The target is a carboxypeptidase regulatory-like domain-containing protein from Burkholderiaceae.

Target sequence: MQYLRNVSRFAVAAALAAGLAAGATGAYAQSDGLPAARQQGDVTFVSGGVGQDESTAFQRNEPKWPLALRFTGKGGEFLADVHVRIVDGKGAEVLKTDARGPYMLVKVPPGRYTVQASYQGSDESRAVTVGAKGGAKAAFQWSAQ

Starting minibinder: DIYQLVYDSLSEKDKKEFERLMKSHPKVEIFASDNYSEDEIRKGNFKNGGVWLRDGSKFYQIKSKKQLLKVLKSL

Here is the predicted structure of the unmutated complex.
Amino acid sequence: MQYLRNVSRFAVAAALAAGLAAGATGAYAQSDGLPAARQQGDVTFVSGGVGQDESTAFQRNEPKWPLALRFTGKGGEFLADVHVRIVDGKGAEVLKTDARGPYMLVKVPPGRYTVQASYQGSDESRAVTVGAKGGAKAAFQWSAQ
Amino acid sequence: DIYQLVYDSLSEKDKKEFERLMKSHPKVEIFASDNYSEDEIRKGNFKNGGVWLRDGSKFYQIKSKKQLLKVLKSL
């Protein structure tokens, strides 16, 4: 019984490696330290950043992603449960999700976007331009309490 | 158990204050990141950021014993 669970663990790891690499075949680097990517429509994104290694992984990967978001309190706290909505230059919603931690990385085509973020009923909005080189950033900060 | 590791790393005075503050905030959680070092915590070295407090959707990364008590007092 123990080895059946181990076999299942190995099979899942292999499938995830192949599945994550399906769109980018060189993805032997599942060990970029980020949480599992999620997809909504055509948008791939990652959310998290609680924990020393995970927050470092997000910071290291921000320049490599088209769009990086950060969510903090003015007292320096890291926030989860931020409600995020991203619309493109035509006003179409391309992502609507809740952040699982203070960092989010988003893969979208180059273009102009509006990032809307809400924490405990307090709404913030940022216009961002995503270039072909990646590394666009938007930081959101709310009053502590 | 991260609570016990942190507790044991504190001076006798700070142990009493830490215990009092944690009891005053029963919904606050203390937890370790995925790669924390027990040995560093036992020595009282939180600089690597392996010790965390959670208060609902707010997360505080604790990098010193002084910061730990300061954050708890501010809750």
């Amino acid at each position: 019984m123990q080895y059946l669970r181990n076999v299942s663990r190995f099979a899942v790891a292999a499938a995830l490696a192949a599945g994550l690499a399906a769109g980018a075949t060189g993805a032997y680097a599942q060990s970029d330290g980020l949480p599992a990517a999620r997809q909504q429509g055509d948008v791939t994104f990652v959310s998290g950043g609680v924990g020393q290694d995970e927050s470092t992984a997000f910071q290291r990967n921000e320049p490599k992603w088209p769009l990086a978001l950060r969510f903090t309190g003015k007292g320096g706290e890291f926030l989860a449960d931020v409600h995020v909505r991203i619309v493109d230059g035509k006003g179409a919603e391309v992502l609507k999700t809740d952040a699982r931690g203070p960092y989010m990385l988003v893969k979208v085509p180059p273009g102009r976007y509006t990032v809307q973020a809400s924490y405990q009923g307090s709404d913030e909005s940022r216009a961002v331009t995503v270039g072909a080189k990646g590394g666009a950033k938007a930081a959101f900060q709310w009053s502590a309490q | 158990d991260i609570y016990q590791l942190v507790y044991d790393s504190l001076s006798e005075k700070d142990k009493k204050e830490f215990e009092r503050l944690m009891k005053s905030h029963p919904k606050v959680e203390i937890f370790a990141s995925d790669n924390y070092s027990e040995d560093e915590i036992r020595k009282g070295n939180f600089k690597n950021g392996g010790v965390w407090l959670r208060d609902g959707s707010k997360f505080y990364q604790i990098k010193s014993k002084k910061q730990l008590l300061k954050v708890l007092k501010s809750l």

All structures and outcomes here come from computation, not from measurement.

## Mutant 1: positions 52 and 61

The binder takes two replacements, tryptophan 52 to arginine and glutamine 61 to methionine. Trp52 rests against the target's Gly51 and Phe78, while Gln61 hydrogen-bonds to target Gln52. The mutant is predicted to bind less tightly than the starting design, which is kept. No reliable binding arrangement emerges. Losing the broad tryptophan ring may matter, but the two replacements cannot be separated.

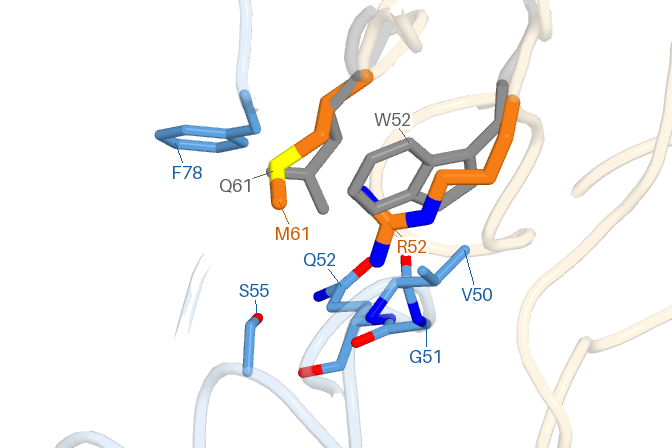
Tryptophan 52 to arginine and glutamine 61 to methionine, with old side chains gray, new ones orange, and target residues including Gly51, Gln52 and Phe78 blue. Throughout, dashed lines are the polar contacts of just the one model drawn; a bond that most other predictions lack is treated as absent in the text.

## Mutant 2: position 59

The replacement is phenylalanine 59 to histidine, in the binder's third strand. Phe59 touches target Val50, Phe78 and Ala80, and its backbone hydrogen-bonds to that of Phe78. Carrying histidine, the binder forms a weaker predicted interaction than the starting design, so phenylalanine stays. The mutant cannot be placed with confidence. Histidine is probably too polar for this hydrophobic patch.

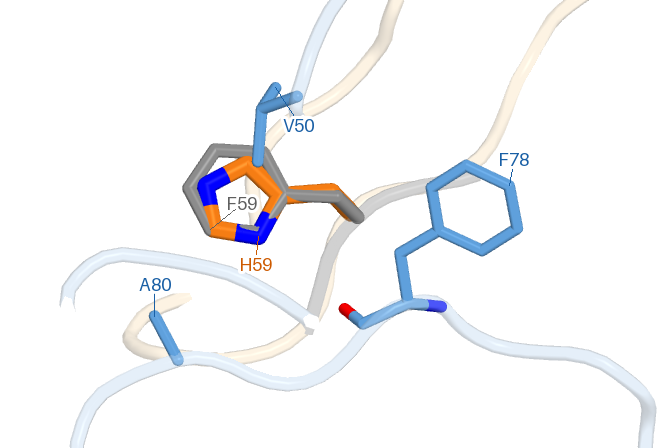
Phenylalanine 59 to histidine, beside target Val50, Phe78 and Ala80.

## Mutant 3: positions 34 and 50

Two binder loop residues without steady target contacts change: aspartate 34 to asparagine and glycine 50 to arginine. The pair is expected to leave the binder better able to bind, and both are carried forward.

Arg50 lies against target Gln52 and forms a salt bridge with Asp53, which Asn34 grazes. The binder shifts, and its Ser33 and Trp52 gain hydrogen bonds to Gln52. Adding a positive charge and removing a negative one plausibly suits the acidic Asp53.

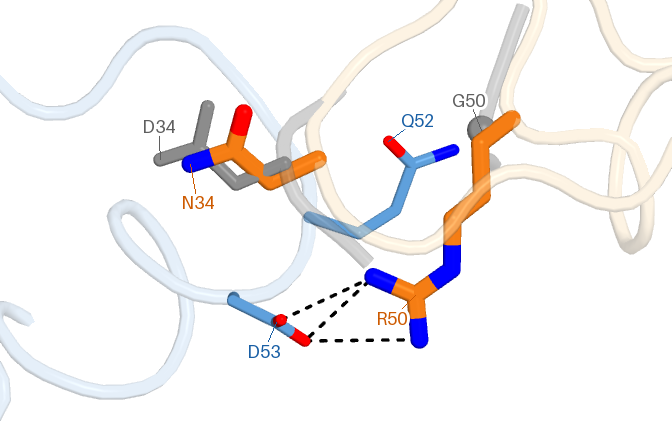
Aspartate 34 to asparagine and glycine 50 to arginine, with target Gln52 and Asp53.

## Mutant 4: positions 60 and 61

The third strand receives tyrosine 60 to tryptophan and glutamine 61 to aspartate. Tyr60 lies against target Glu77, and Gln61 now only brushes target Gln52. The modelled complex is tighter than that of the best design so far, and both replacements stay. In a shifted pose, Trp60 still meets Glu77 and Asp61 grazes target Phe78. These contacts do not clearly explain the gain.

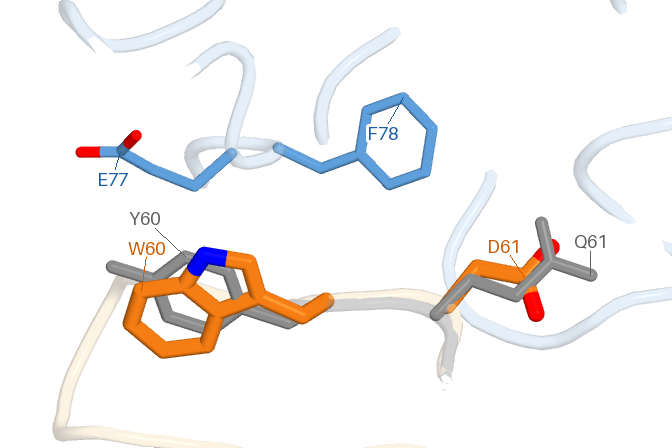
Tyrosine 60 to tryptophan and glutamine 61 to aspartate near target Glu77 and Phe78, with the old binder laid onto the new pose.

## Mutant 5: positions 59 and 61

Next come phenylalanine 59 to leucine and aspartate 61 to phenylalanine. Phe59 contacts target Val50 and the backbone of Phe78, a residue Asp61 only skims. With both replacements, the computed interaction is far weaker than that of the best design so far, and neither is kept. There is no dependable pose to show which does the damage.

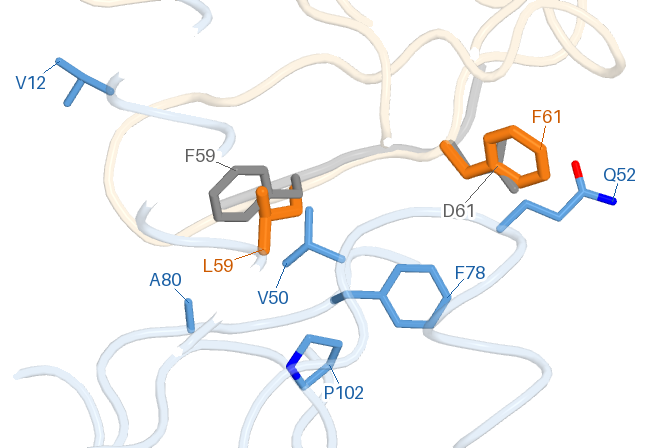
Phenylalanine 59 to leucine and aspartate 61 to phenylalanine, with target Val50, Gln52, Phe78 and Ala80.

## Mutant 6: position 35

The replacement is asparagine 35 to glycine, at a binder loop residue that hydrogen-bonds to target Asp53. It is predicted to improve binding and is carried forward. Gly35 has no lasting target contact, and the pose shifts. Glycine's backbone freedom may let the loop settle more favorably, although the contacts alone offer no explanation.

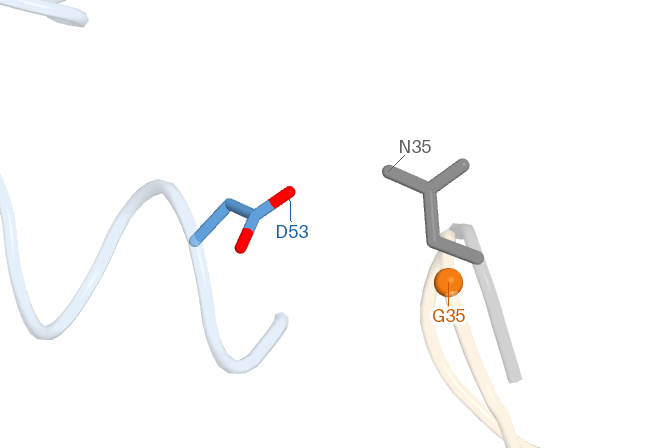
Asparagine 35 to glycine, near target Asp53.

## Mutant 7: positions 7 and 59

This mutant combines tyrosine 7 to phenylalanine with phenylalanine 59 to isoleucine. Tyr7, in the binder's first helix, has no steady target contact, while Phe59 meets target Val50 and the Phe78 backbone. The modelled complex is about as tight as that of the best design so far, which remains unchanged.

Ile59 preserves both contacts, though binder Lys58 loses its packing against target Leu79. Position 59 apparently does not require an aromatic ring.

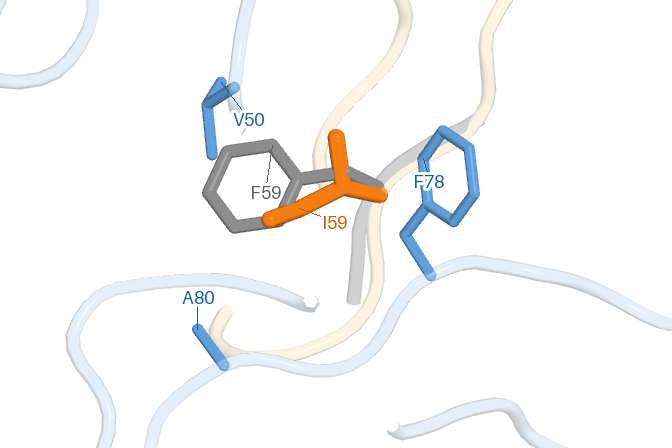
Phenylalanine 59 to isoleucine near target Val50, Phe78 and Ala80, with the old binder superimposed on the new pose.

## Mutant 8: position 52

The binder's second strand takes tryptophan 52 to valine. Trp52 spans target Val50, Gly51 and Phe78. Carrying valine, the binder forms a far weaker predicted interaction, so tryptophan stays.

Val52 scarcely reaches Gly51. As the pose shifts, binder Ser33 and Arg50 lose contacts with target Gln52, while Asp61 gains one. Valine is hydrophobic but probably too small to cover this surface.

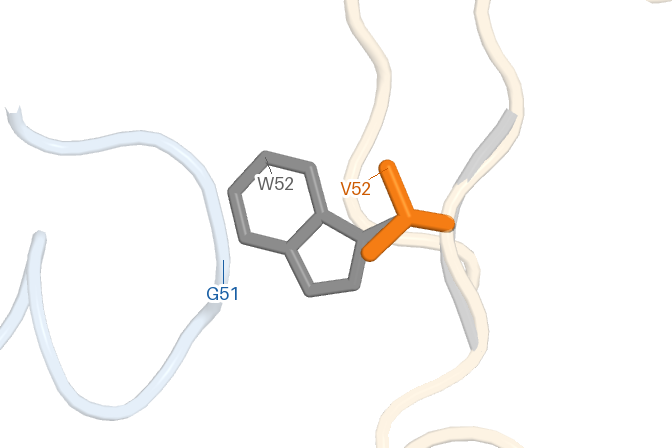
Tryptophan 52 to valine near target Gly51, with the old binder laid onto the new pose.

## Mutant 9: positions 34 and 50

The replacements are asparagine 34 to lysine and arginine 50 to glutamine. Asn34 grazes target Asp53, while Arg50 forms a salt bridge with it and rests on Gln52. The pair is expected to leave the binder less able to bind and is dropped.

Lys34 finds no steady partner. Gln50 touches and hydrogen-bonds to Gln52, and the shifted binder gains and loses contacts elsewhere. The gains may not repay the lost salt bridge.

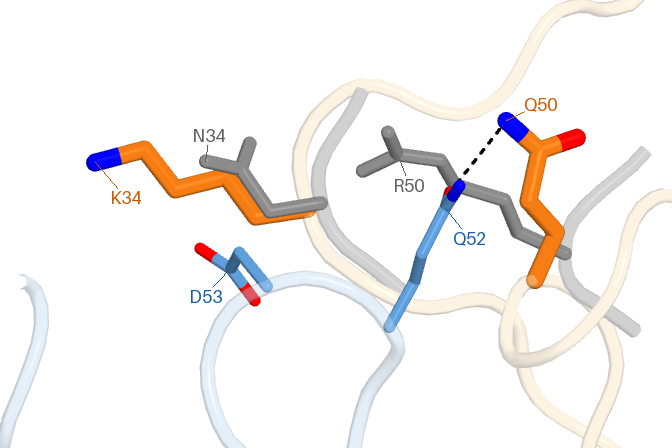
Asparagine 34 to lysine and arginine 50 to glutamine, with target Gln52 and Asp53.

## Mutant 10: positions 57 and 59

Serine 57 to asparagine accompanies phenylalanine 59 to leucine. Ser57, in a binder loop, touches target Asp81 and hydrogen-bonds to Tyr119 and the Ala80 backbone. Phe59 meets target Val50 and the Phe78 backbone. The mutant is predicted to bind far less tightly than the best design so far and is discarded.

Its placement is uncertain. Both mutants with Leu59 fare very poorly, which casts suspicion on leucine's shape, but neither isolates it.

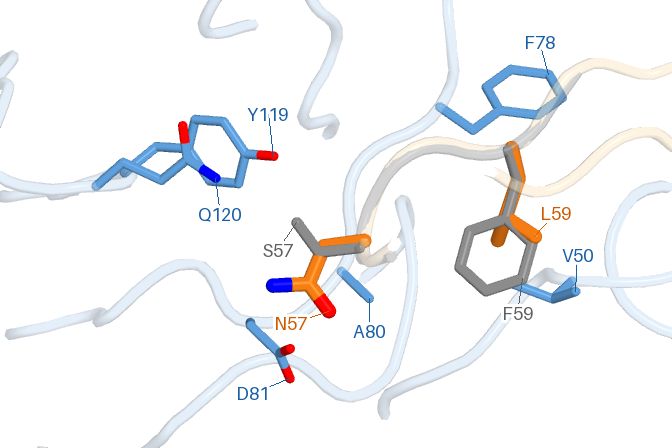
Serine 57 to asparagine and phenylalanine 59 to leucine, laid onto the earlier pose near target Val50, Phe78, Ala80, Asp81 and Tyr119.

## Mutant 11: positions 52 and 58

Here the replacements are tryptophan 52 to leucine and lysine 58 to isoleucine. Trp52 covers target Val50, Gly51 and Phe78, and Lys58 lies against target Glu77 and Leu79. Carrying both, the binder has a much weaker computed interaction, and neither is retained.

Ile58 keeps lysine's contacts and adds target Ala144, but Leu52 reaches only Gly51. Binder Ser33 and Arg50 again lose contacts with target Gln52. The resemblance to mutant 8 suggests that the missing tryptophan is the main cost.

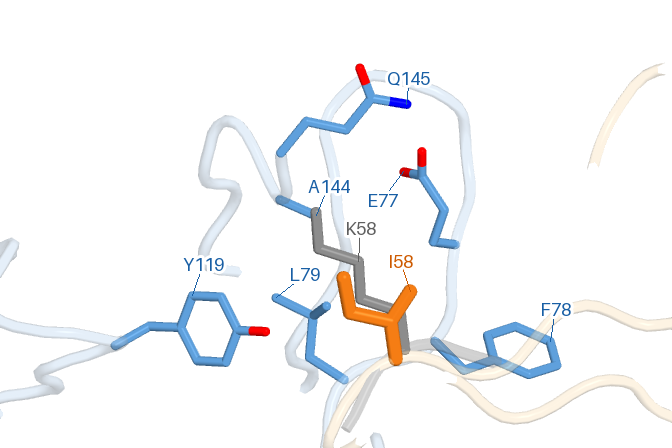
Lysine 58 to isoleucine, with target Glu77, Leu79 and Ala144.

## Mutant 12: positions 58 and 59

Neighbors in the third strand change, lysine 58 to leucine and phenylalanine 59 to tryptophan. Lys58 touches target Glu77 and Leu79, and Phe59 meets target Val50 and the Phe78 backbone. The pair is expected to leave the binder far less able to bind and is dropped. No trustworthy pose results. Tryptophan may be too bulky beside the paired backbones, though Leu58 could also contribute.

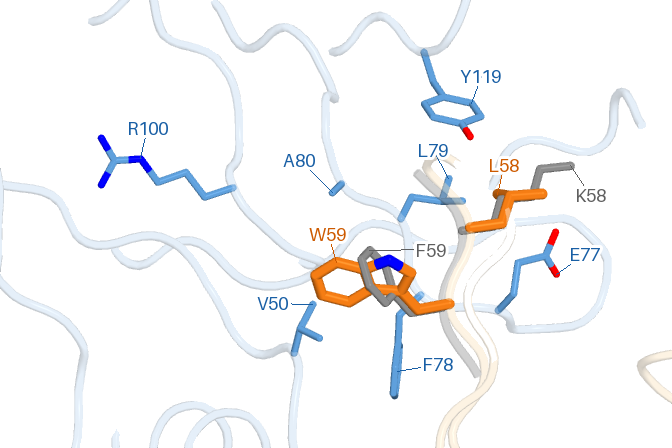
Lysine 58 to leucine and phenylalanine 59 to tryptophan, laid onto the earlier pose near target Val50, Glu77, Phe78 and Leu79.

## Mutant 13: positions 42, 46 and 59

Three replacements come together: arginine 42 to phenylalanine, phenylalanine 46 to lysine and phenylalanine 59 to isoleucine. The first two are at loop positions without steady target contacts, while Phe59 meets target Val50 and the Phe78 backbone. The modelled complex is tighter than that of the best design so far, and all three are carried forward.

Phe42 and Lys46 make no steady contact either. Ile59 keeps the backbone bond and nestles against both Val50 and Phe78. In the shifted pose, binder Phe31 reaches Val50, and Asn48 hydrogen-bonds to target Ser55 and Gln59, while some contacts disappear, including the Arg50 salt bridge. Since mutant 7 also carries Ile59 without a gain, the loop replacements may help indirectly.

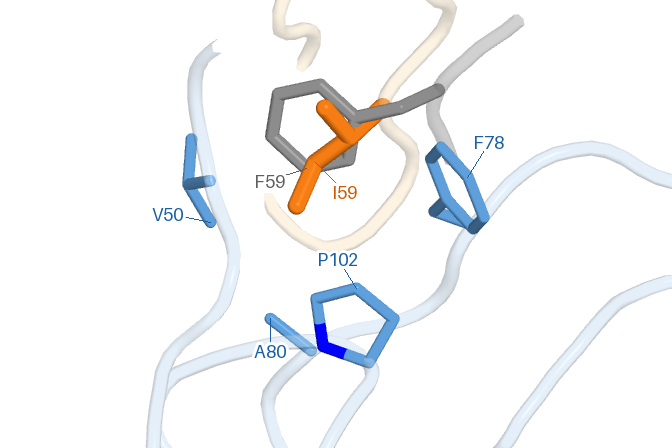
Phenylalanine 59 to isoleucine, with target Val50, Phe78, Ala80 and Pro102.

## Mutant 14: positions 50 and 59

Arginine 50 to isoleucine is paired with isoleucine 59 to valine. Arg50 now only skims target Gln52, while Ile59 sits against target Val50 and Phe78. With this pair, the predicted interaction is far weaker, so neither is kept. Ile50 also skims Gln52. Val59 retains Val50 and the backbone bond but loses the packing against Phe78, suggesting that it is too short, although its effect is not isolated.

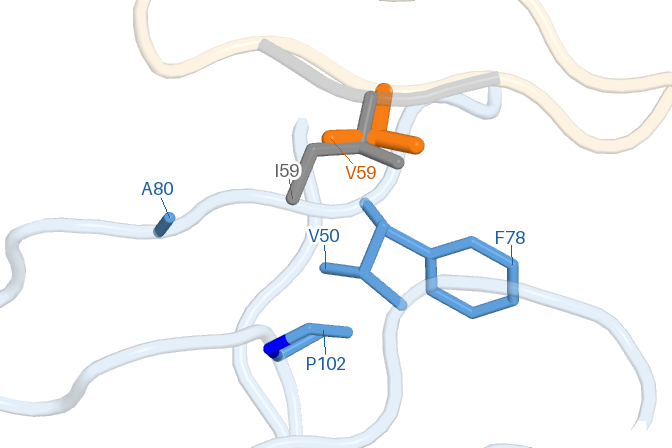
Isoleucine 59 to valine, with target Val50, Phe78, Ala80 and Pro102.

## Mutant 15: positions 36 and 52

The replacements are tyrosine 36 to phenylalanine and tryptophan 52 to arginine. Tyr36, in a binder loop, hydrogen-bonds to target Gln52, and Trp52 covers target Val50, Gly51, Gln52, Ser55 and Phe78. The mutant is expected to be less able to bind and is set aside.

Arg52 keeps most of that packing and hydrogen-bonds to Gln52, Ser55 and the target backbone from Gly49 to Gly51. However, Phe36 lacks the hydroxyl for tyrosine's bond, and binder Asn48 and Asp61 lose contacts as the pose shifts. New hydrogen bonds need not bring a net gain, perhaps because polar groups must shed water to form them.

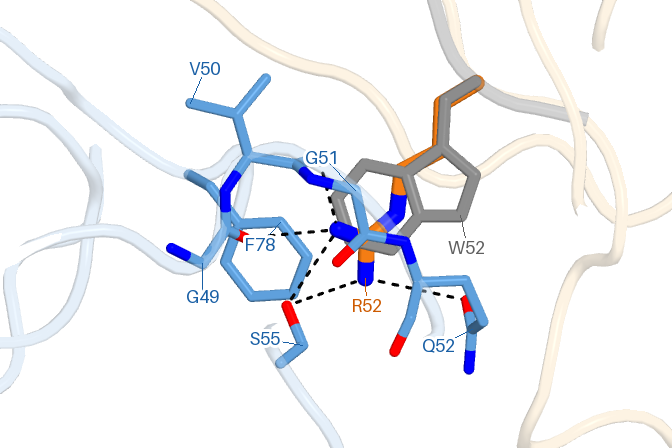
Tryptophan 52 to arginine, with target Gly49, Val50, Gly51, Gln52, Ser55 and Phe78.

## Mutant 16: positions 48 and 50

A binder loop takes asparagine 48 to aspartate and arginine 50 to serine. Asn48 hydrogen-bonds to target Ser55 and Gln59, and Arg50 brushes target Gln52. The computed complex is less tight than that of the best design so far, which stands. Ser50 gains a hydrogen bond to Gln52, but Asp48 loses both partners, possibly because its side chain cannot donate hydrogen bonds as asparagine's does.

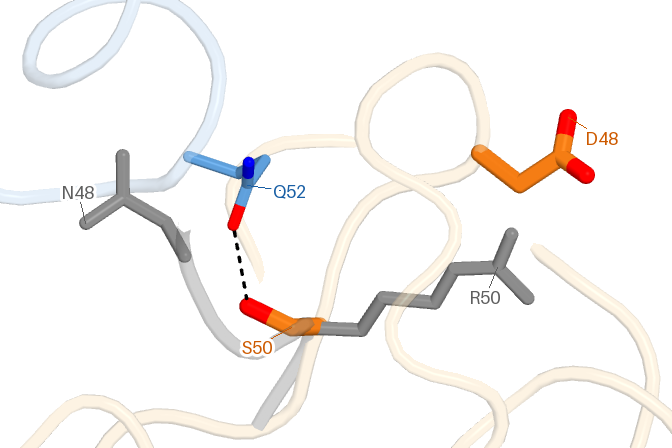
Asparagine 48 to aspartate and arginine 50 to serine near target Gln52, with the old binder superimposed on the new pose.

## Mutant 17: positions 50 and 58

This mutant joins arginine 50 to tryptophan with lysine 58 to methionine. Both old residues touch the target only lightly, Arg50 at Gln52 and Lys58 at Glu77, Phe78, Leu79 and Tyr119. Carrying the pair, the binder forms a far weaker predicted interaction, and both are dropped. No reliable pose is found, and such light contacts do not explain so large a loss.

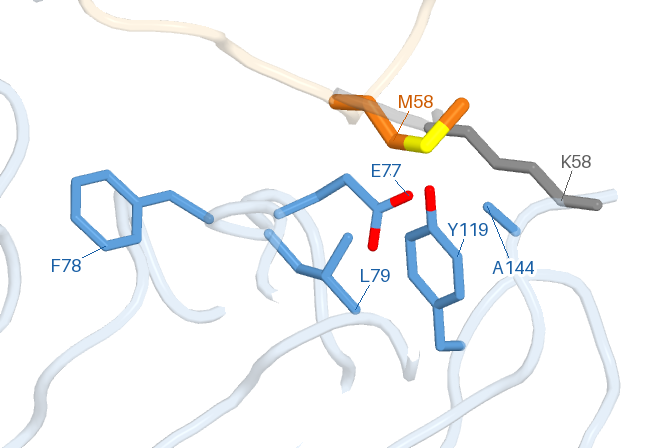
Lysine 58 to methionine, with target Glu77, Phe78, Leu79 and Tyr119.

## Mutant 18: position 2

The replacement is isoleucine 2 to glutamate, at a site in the binder's first helix without steady target contact. It is expected to leave the binder less able to bind, so isoleucine stays. Glu2 also lacks a steady partner, and binder Ser33 gains a hydrogen bond to target Gln52. The contacts leave this result unexplained.

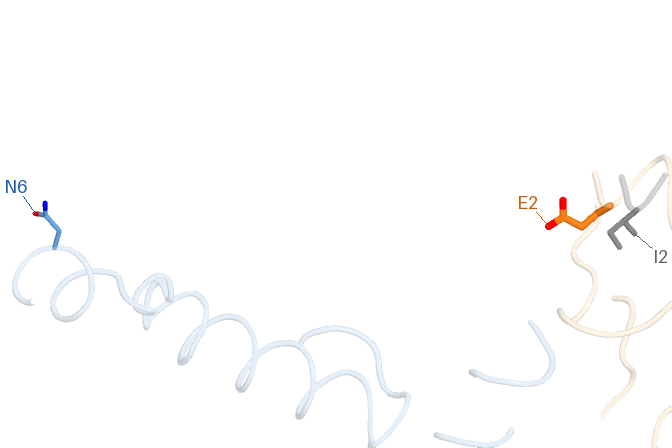
Isoleucine 2 to glutamate, with target Asn6.

## What the target wants from a binder

The best design overall is mutant 13, which has a confidently modelled interface and is predicted to bind far better than the start.

Its sequence: DIYQLVYDSLSEKDKKEFERLMKSHPKVEIFASNGYSEDEIFKGNKKNGRVWLRDGSKIWDIKSKKQLLKVLKSL

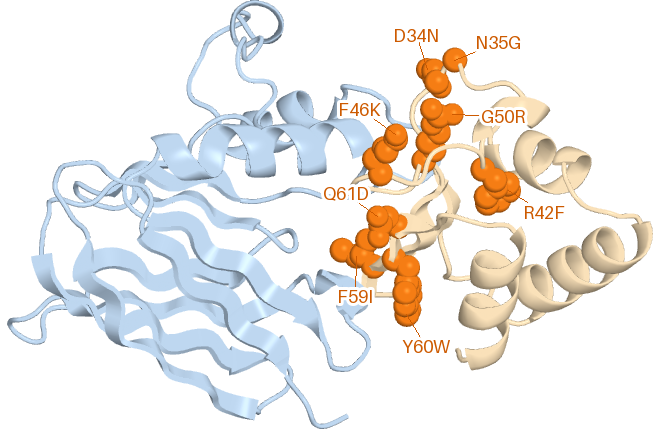
The final complex, with the target pale blue, the binder pale orange and side chains that differ from the start as orange spheres.

This binder retains the replacements that give Asn34, Gly35, Phe42, Lys46, Arg50, Ile59, Trp60 and Asp61. Only the benefit of Gly35 is isolated.

The predictions favor a hydrophobic center over target Val50, Gly51 and Phe78. On the binder, that means a broad tryptophan at 52 and isoleucine or phenylalanine at 59, supported by Phe31. Backbone hydrogen bonds from binder Ser57 and Ile59 to target Ala80 and Phe78 align the chains, while Trp60 and Asp61 lie against target Glu77 and Phe78.

Around that center, the predictions favor hydrogen-bonding side chains: binder Ser57 for target Tyr119, Tyr36 for target Gln52, and Asn48 for target Ser55 and Gln59. They argue against shrinking Trp52, placing histidine at 59 or placing glutamate at 2. Leucine, valine or tryptophan at 59, and replacements of Arg50 or Lys58, also look unfavorable, although that evidence comes only from combined replacements.